# Side-chain replacements in a minibinder for a YbaK/EbsC family protein

The target is a YbaK/EbsC family protein from Candidatus Faecousia sp.

Target sequence: MNEAEILDYLTTHGIDYEYQCHPAVLTMDEAERLALPHPECEARNLFVRESRTHRYFLLTAHARVDLKAFSRQQGLRSLSFASADELREILWLETGAVTPLALLNAPDVTLYLDEALLGSRIAVHPNTNTATVWLQTADLVSLLRTQCVPVVAVPFPCLA

Starting binder: RFFALRFFQRLRRLYRRLRRRGGEEFFYEVFRKYRREIRKNKGDREALEKIYEKIISEVLKAAK

Predicted complex (target, then binder):
Amino acid sequence: MNEAEILDYLTTHGIDYEYQCHPAVLTMDEAERLALPHPECEARNLFVRESRTHRYFLLTAHARVDLKAFSRQQGLRSLSFASADELREILWLETGAVTPLALLNAPDVTLYLDEALLGSRIAVHPNTNTATVWLQTADLVSLLRTQCVPVVAVPFPCLA
Amino acid sequence: RFFALRFFQRLRRLYRRLRRRGGEEFFYEVFRKYRREIRKNKGDREALEKIYEKIISEVLKAAK
Repeated sequence: MNEAEILDYLTTHGIDYEYQCHPAVLTMDEAERLALPHPECEARNLFVRESRTHRYFLLTAHARVDLKAFSRQQGLRSLSFASADELREILWLETGAVTPLALLNAPDVTLYLDEALLGSRIAVHPNTNTATVWLQTADLVSLLRTQCVPVVAVPFPCLA
Repeated sequence: RFFALRFFQRLRRLYRRLRRRGGEEFFYEVFRKYRREIRKNKGDREALEKIYEKIISEVLKAAK
């Protein structure tokens, strides 16, 4: 699904969202300079690969993640960041556009969602780094689960 | 509309079934072969249906 198809899906299924186009965002610093609304809704999205198993996960967290503590907590092998080539090949994304919504285009990626994000809105890219969508985190989880995306909601070991 | 979304939903259901049986590696092995073809054909309903048939056939053979 691309940006237009994602927005069409949200509207068609009665999911409330806020939407804004903006210049391309490659880094968190660029996002801050744009002064996008609802900075409290920002989340960190990490596309990671488990060693030796070739399993891929998206981690969506309220803060910086202690990946070693996370892998121990979840009983996973060592996690490392996926390459730019893997991001393009598996999620069909460019750098800076990492988002849980890309899992709609991926058959075998699990979302680990930080429980701290439940109960508020979340800012996510609609599979492009030139737009942002704000929706209830619970609605994001529900839509992903309706599409059979595996979503595991757990406490995250975040760095201070 | 949303036929590409339904295609991926069917693949995710297949993956989940295989994972329960310990066969998720067969899915990865088969699906990787088709990633580029899927992306090239994401706007073509008939092509995606043919790709799905190939994937499920290969996965079922590998899972025996």

All structures and changes in binding described here are computed predictions, not measurements.

## p.Phe2Tyr and p.Phe8Asn

Problem: How does the starting binder fare with p.Phe2Tyr in its opening loop and p.Phe8Asn in helix 1?

Solution: Predicted binding is greatly reduced, so the starting binder remains the working design. Phe2 packs against target Met1, Asp8 and Tyr9, and Phe8 against target Trp92, Asn105, Ala106 and Pro107. The candidate has no reliable bound structure. Losing the Phe8 ring is a plausible cause, but this pair cannot separate the replacements.

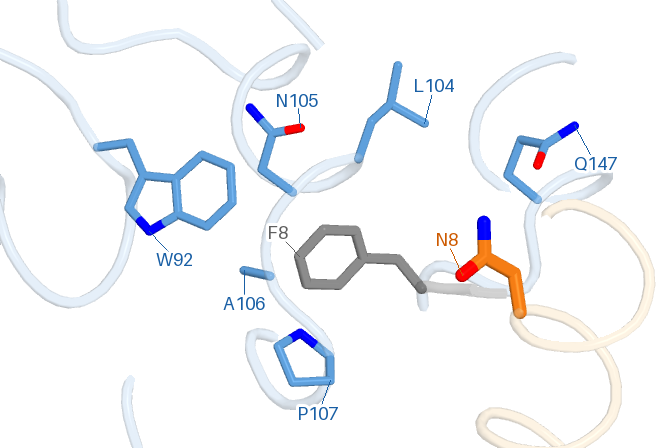
p.Phe8Asn overlaid on the earlier pose, with the old side chain gray, the new one orange and target residues, including Trp92 and Pro107, blue. Here and below, any dashes link polar atoms that lie close in one sampled model; the text follows the consensus of the predictions, so the two can differ.

## p.Arg19Asn and p.Phe27Tyr

Problem: What follows from p.Arg19Asn in helix 1 together with p.Phe27Tyr in helix 2?

Solution: Predicted binding is improved, and this candidate becomes the working design. Arg19 only grazes target Thr110, while Phe27 rests on target Pro107. Neither new residue holds a steady contact, although binder Tyr28 now packs against target Tyr56. These contacts do not clearly explain the gain.

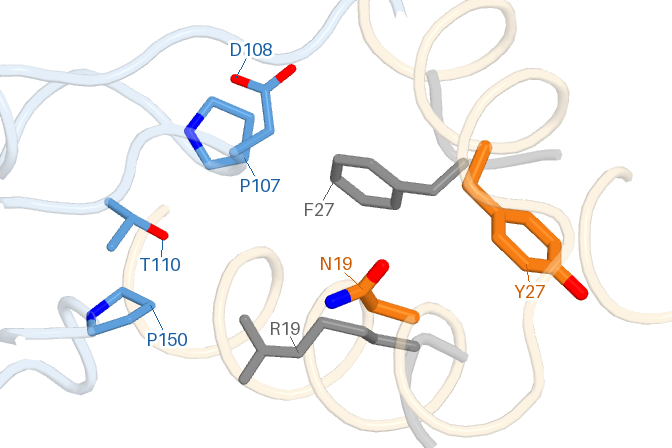
p.Phe27Tyr and p.Arg19Asn, with target Pro107, Asp108, Thr110 and Pro150.

## p.Gln9Arg and p.Arg39Tyr

Problem: A candidate combines p.Gln9Arg in helix 1 with p.Arg39Tyr in helix 2. How does it compare?

Solution: The pair is expected to hurt binding and is dropped. Gln9 hydrogen-bonds to the target's Thr146 backbone and packs against Gln147 and Cys148, whereas Arg9 bonds to and touches only Gln147. Arg39 bonds to the target's Arg88 backbone and lies against Trp92; Tyr39 merely packs against Arg88 and Glu89.

Binder Phe8 and Arg12 also lose some packing, while Tyr27, Tyr28 and Phe31 gain contacts. The lost backbone bonds may outweigh those gains.

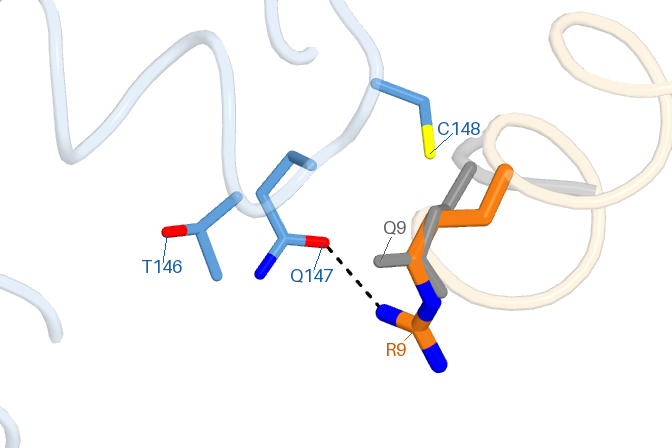
p.Gln9Arg, with target Thr146, Gln147 and Cys148.

## p.Arg1Lys and p.Arg32Tyr

Problem: What is the effect of p.Arg1Lys at the binder's amino terminus plus p.Arg32Tyr in helix 2?

Solution: Predicted binding is much weaker, and the working design stands. Arg1 forms a salt bridge with target Asp8 and a hydrogen bond with Thr12, while Arg32 has no stable partner on the target. The candidate cannot be placed with confidence. Lysine keeps the charge but has fewer hydrogen-bond donors, which might matter, though Tyr32 could equally be responsible.

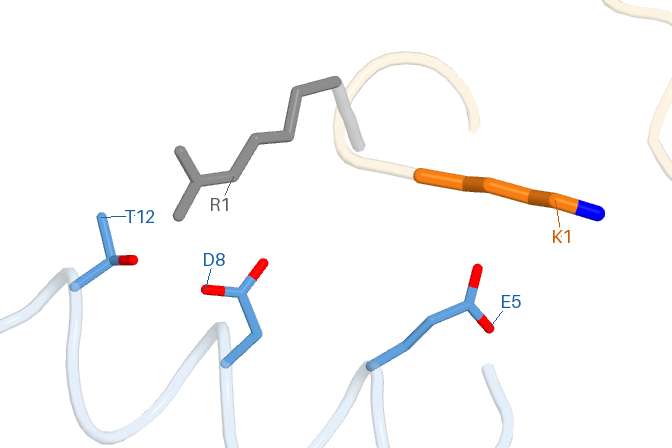
p.Arg1Lys overlaid on the earlier pose, with target Glu5, Asp8 and Thr12.

## p.Ile38Leu

Problem: How does p.Ile38Leu, an exchange of isomers in helix 2, affect the design?

Solution: It greatly reduces predicted binding and is set aside. Ile38 packs against target Trp92, but with leucine no dependable complex emerges. Both residues are hydrophobic and equal in size, so the position of the branch may matter, either against the tryptophan or within the binder.

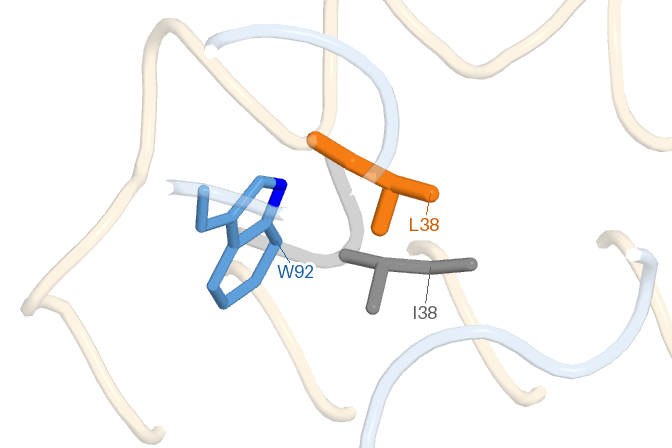
p.Ile38Leu beside target Trp92.

## p.Glu24Asp

Problem: What happens when p.Glu24Asp shortens an acidic side chain in helix 2?

Solution: Predicted binding is far weaker, so Glu24 stays. The glutamate forms a salt bridge with target Arg55, and the aspartate candidate has no trustworthy pose. Aspartate may fall short of the arginine, and it is also generally less favorable in helices.

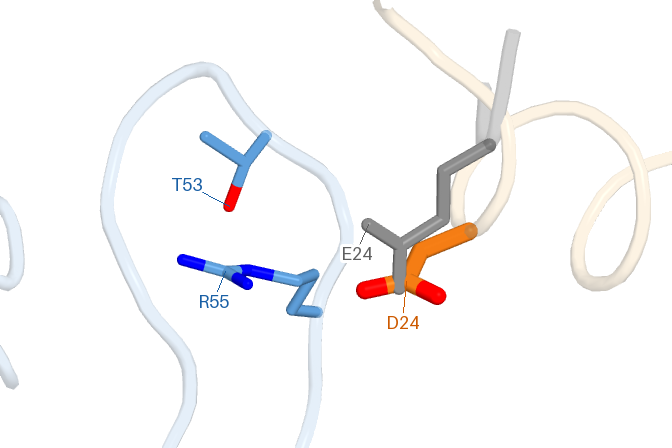
p.Glu24Asp overlaid on the earlier pose, with target Thr53 and Arg55.

## p.Arg12Gly

Problem: What does p.Arg12Gly in helix 1 do to predicted binding?

Solution: It is sharply reduced, and the replacement is discarded. Arg12 hydrogen-bonds to the backbone of target Leu103, Leu104, Ala106 and Gln147, and packs against Leu104, Pro107, Cys148 and Val149. With glycine, the binder's placement is uncertain. Arginine's guanidinium group can donate to several backbone carbonyls at once, so its removal probably eliminates an anchor. Glycine may also loosen the helix.

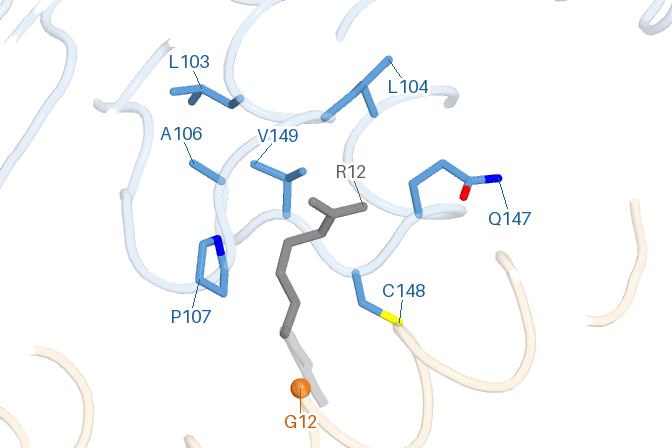
p.Arg12Gly overlaid on the earlier pose, with target residues including Leu103, Leu104, Ala106 and Gln147.

## p.Phe31Ile

Problem: How does a candidate with p.Phe31Ile in helix 2 compare with the working design?

Solution: Predicted binding is stronger, and the replacement is carried forward. Phe31 only brushes target Pro107 and Asp108, whereas Ile31 packs against both. Binder Tyr27 now does so too, and hydrogen-bonds to the Pro107 backbone. Binder Tyr15 loses target Asp108, and Tyr28 loses His54 and Tyr56. The smaller, branched side chain may let helix 2 settle more closely on the Pro107 loop.

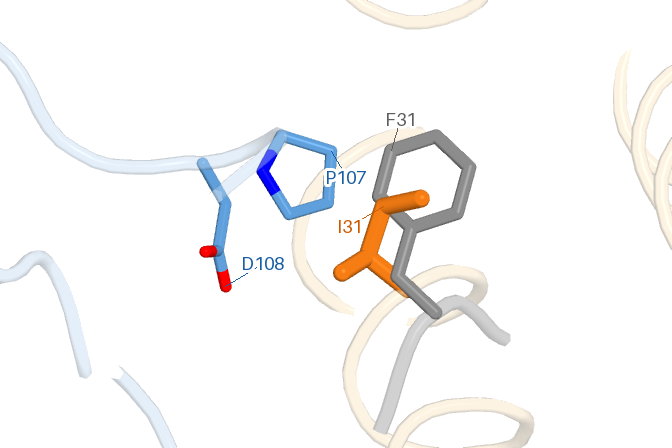
p.Phe31Ile, with target Pro107 and Asp108.

## p.Phe8Asn

Problem: What results from making p.Phe8Asn alone in helix 1?

Solution: This replacement is expected to hurt binding badly, and Phe8 is retained. Asn8 hydrogen-bonds to the target's Leu104 backbone and still touches Asn105 and Pro107, but gives up the ring's contacts with Trp92 and Ala106. Binder Gln9 gains a bond to target Gln147, while Arg13 and Tyr27 lose packing. New polar bonds apparently cannot substitute for a broad nonpolar surface here.

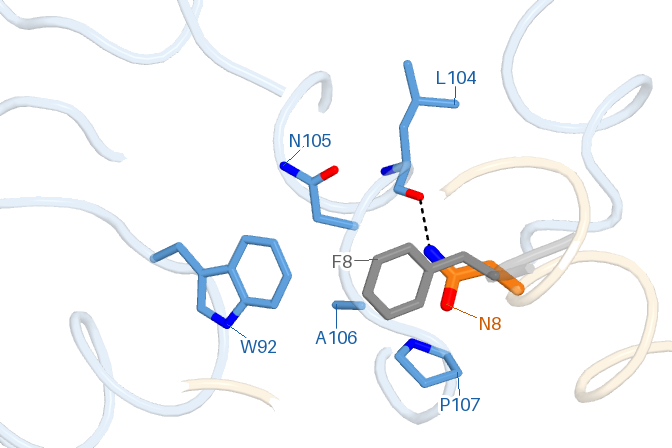
p.Phe8Asn, with target Trp92, Leu104, Asn105, Ala106 and Pro107.

## p.Tyr28Leu and p.Lys42Tyr

Problem: What comes of pairing p.Tyr28Leu in helix 2 with p.Lys42Tyr in the following loop?

Solution: Together they are expected to help binding, and both enter the working design. Tyr28 packs against target Arg55 and Asp108, whereas Leu28 only skims that area. Tyr42 keeps the lysine's contact with target Trp92 and adds hydrogen bonds to Glu5 and the Met1 backbone. Binder Tyr15 regains target Asp108, and Glu24 packs against Arg55.

Tyrosine offers a ring for packing and a hydroxyl for bonding, which may suit this spot, but neither replacement is tested alone.

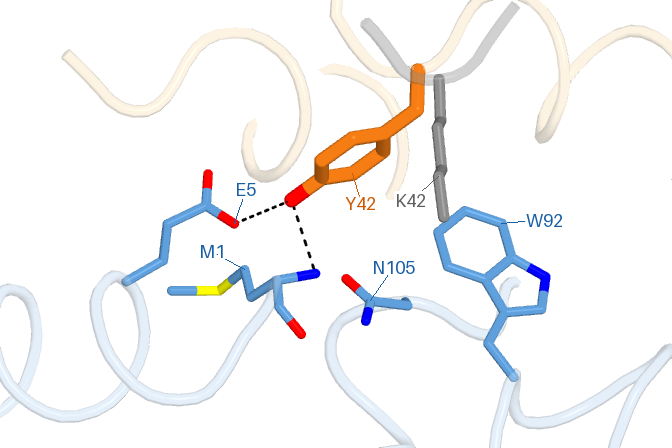
p.Lys42Tyr, with target Met1, Glu5, Trp92 and Asn105.

## p.Phe8Asn and p.Leu28Ala

Problem: How does p.Phe8Asn in helix 1 fare alongside p.Leu28Ala in helix 2?

Solution: Predicted binding is much weaker, and neither is kept. Asn8 again bonds to the target's Leu104 backbone, but of the ring's partners Trp92, Asn105 and Pro107, it retains only Pro107. Ala28 packs against target His54, which Leu28 scarcely reaches. Binder Glu25 gains contact with target Thr53 and a salt bridge with Arg77, while Tyr15 and Glu24 lose packing. The earlier single replacement suggests that Asn8 could account for the decline.

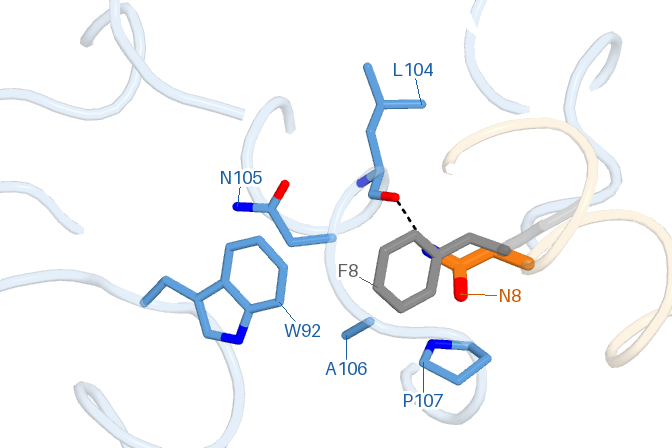
p.Phe8Asn, with target residues including Trp92, Leu104 and Pro107.

## p.Leu28Trp and p.Arg39Leu

Problem: What is predicted for p.Leu28Trp and p.Arg39Leu, both in helix 2?

Solution: Predicted binding is heavily reduced, so the working design stays. Leu28 sits loosely near target Thr53, His54, Arg55 and Asp108, while Arg39 engages Trp92 and the Arg88 backbone. No convincing complex is found for the candidate. Leucine's side chain cannot make the arginine's hydrogen bond, and tryptophan may crowd its surroundings; either could contribute.

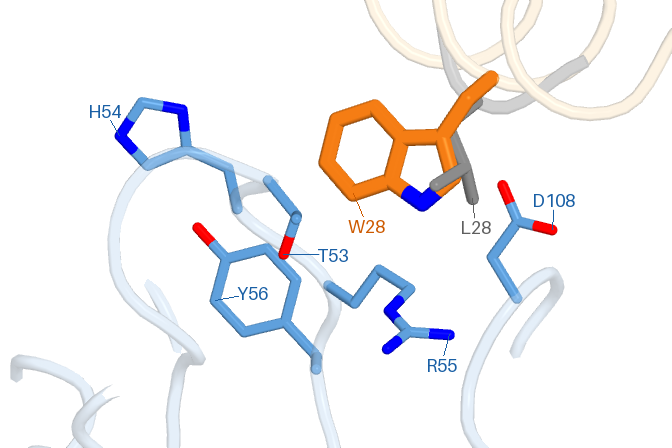
p.Leu28Trp, with target Thr53, His54, Arg55, Tyr56 and Asp108.

## p.Leu5Val and p.Arg36Lys

Problem: How do p.Leu5Val in helix 1 and p.Arg36Lys in helix 2 affect the design?

Solution: Predicted binding is essentially unchanged, and the pair is not adopted. Val5 keeps the leucine's packing against target Met1, Tyr9 and Gln147 but loses Leu104. Arg36 grazes target Glu89, and Lys36 has no lasting contact. Binder Tyr42 gains target Asn105 but loses its Glu5 bond, while Arg12 and Tyr15 shed some packing. A smaller hydrophobic residue seems adequate at position 5.

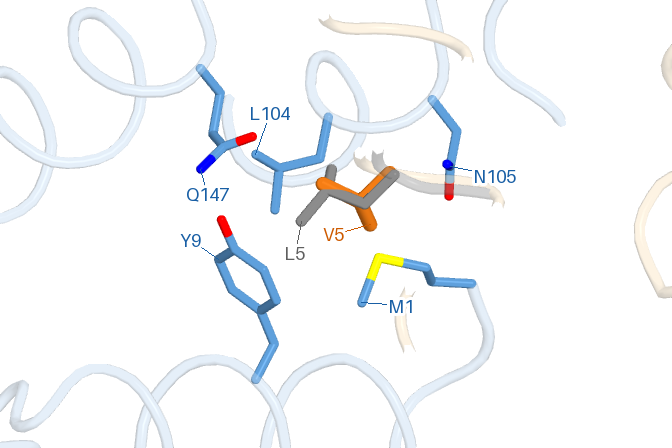
p.Leu5Val, with target Met1, Tyr9, Leu104, Asn105 and Gln147.

## p.Phe2Asn and p.Arg16Lys

Problem: What follows from p.Phe2Asn in the opening loop with p.Arg16Lys in helix 1?

Solution: Predicted binding is about the same, so both original residues remain. Phe2 packs against target Met1, Asp8 and Tyr9, and Arg16 lightly touches Cys148; neither new residue makes a steady contact. Binder Leu5 also loses target Leu104 and Gln147, and Tyr42 loses its Glu5 bond. These contacts may contribute less than their appearance suggests.

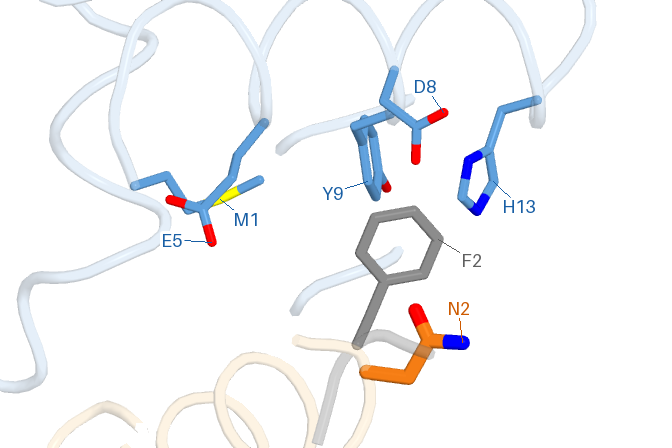
p.Phe2Asn, with target Met1, Glu5, Asp8, Tyr9 and His13.

## p.Gln9Arg

Problem: What does p.Gln9Arg in helix 1 do on its own?

Solution: It leaves predicted binding effectively unchanged and is not kept. Arg9 preserves packing against target Gln147 and Cys148 but lacks the glutamine's bond to the Thr146 backbone. Binder Tyr27 also stops packing against target Pro107. The Thr146 bond thus seems dispensable. That points toward p.Arg39Tyr in the earlier pairing, although the working design has since changed.

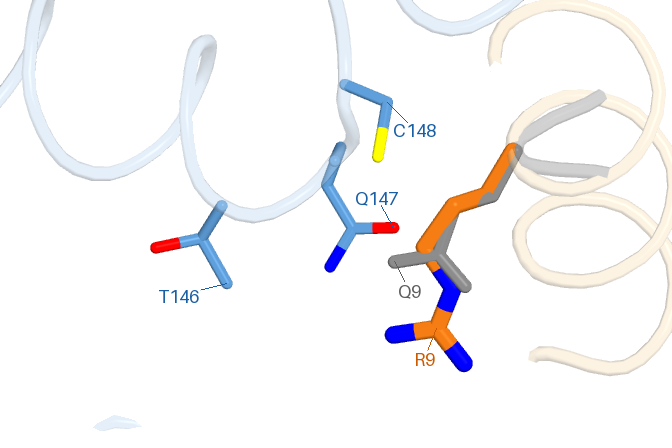
p.Gln9Arg, with target Thr146, Gln147 and Cys148.

## p.Phe2Tyr

Problem: What is the effect of p.Phe2Tyr alone in the opening loop?

Solution: Predicted binding shows no clear change, and Phe2 stays. Tyr2 still packs against target Tyr9, and trades packing against Met1 and Asp8 for hydrogen bonds to Asp8, Thr12 and the Tyr9 backbone. Since asparagine is also tolerated, position 2 appears permissive. This supports p.Phe8Asn as the cause of the first candidate's decline.

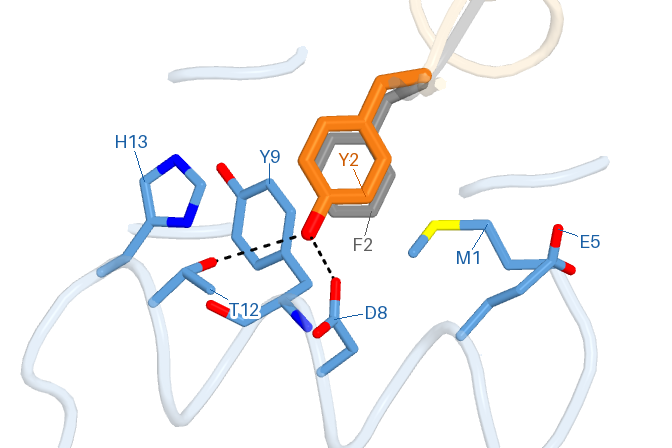
p.Phe2Tyr, with target residues including Asp8, Tyr9 and Thr12.

## The resulting design

The best design overall carries p.Arg19Asn, p.Phe27Tyr, p.Tyr28Leu, p.Phe31Ile and p.Lys42Tyr. Its predicted binding is far stronger than the starting binder's, and its interface is modelled with confidence.

Final binder: RFFALRFFQRLRRLYRRLNRRGGEEFYLEVIRKYRREIRKNYGDREALEKIYEKIISEVLKAAK

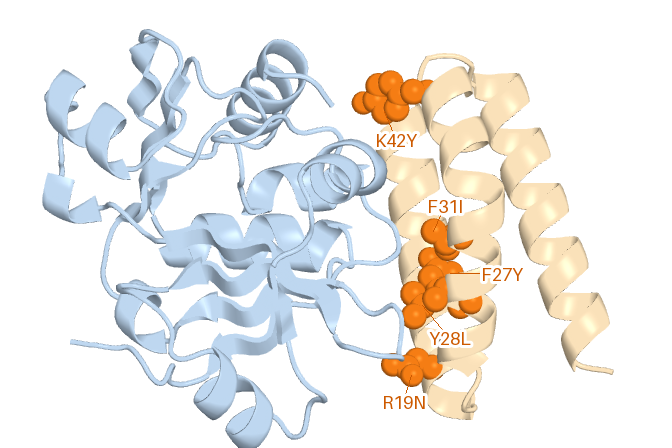
The whole final complex, with the target pale blue, the binder pale orange and side chains that differ from the start as orange spheres.

## What the predictions favor

The predictions favor a binder that grips the target's Leu103–Asp108 stretch and nearby Trp92. In helix 1, that means an aromatic ring at position 8 and arginine at 12 to bond with the target's backbone. In helix 2, they favor compact, branched Ile31 against target Pro107 and Asp108, glutamate at 24 to reach target Arg55, and isoleucine at 38.

Support for binder Tyr27, Leu28, Arg39 and Tyr42 comes only from paired replacements. Tyr27 bonds to the target's Pro107 backbone, while Arg39 and Tyr42 combine hydrogen bonding with packing against target Trp92. Binder positions 2, 5, 9, 16 and 36 appear more forgiving.

The predictions argue against Asn8, Gly12, Asp24 and Leu38 in the binder. The last two show that preserving charge or size does not ensure that predicted binding is preserved.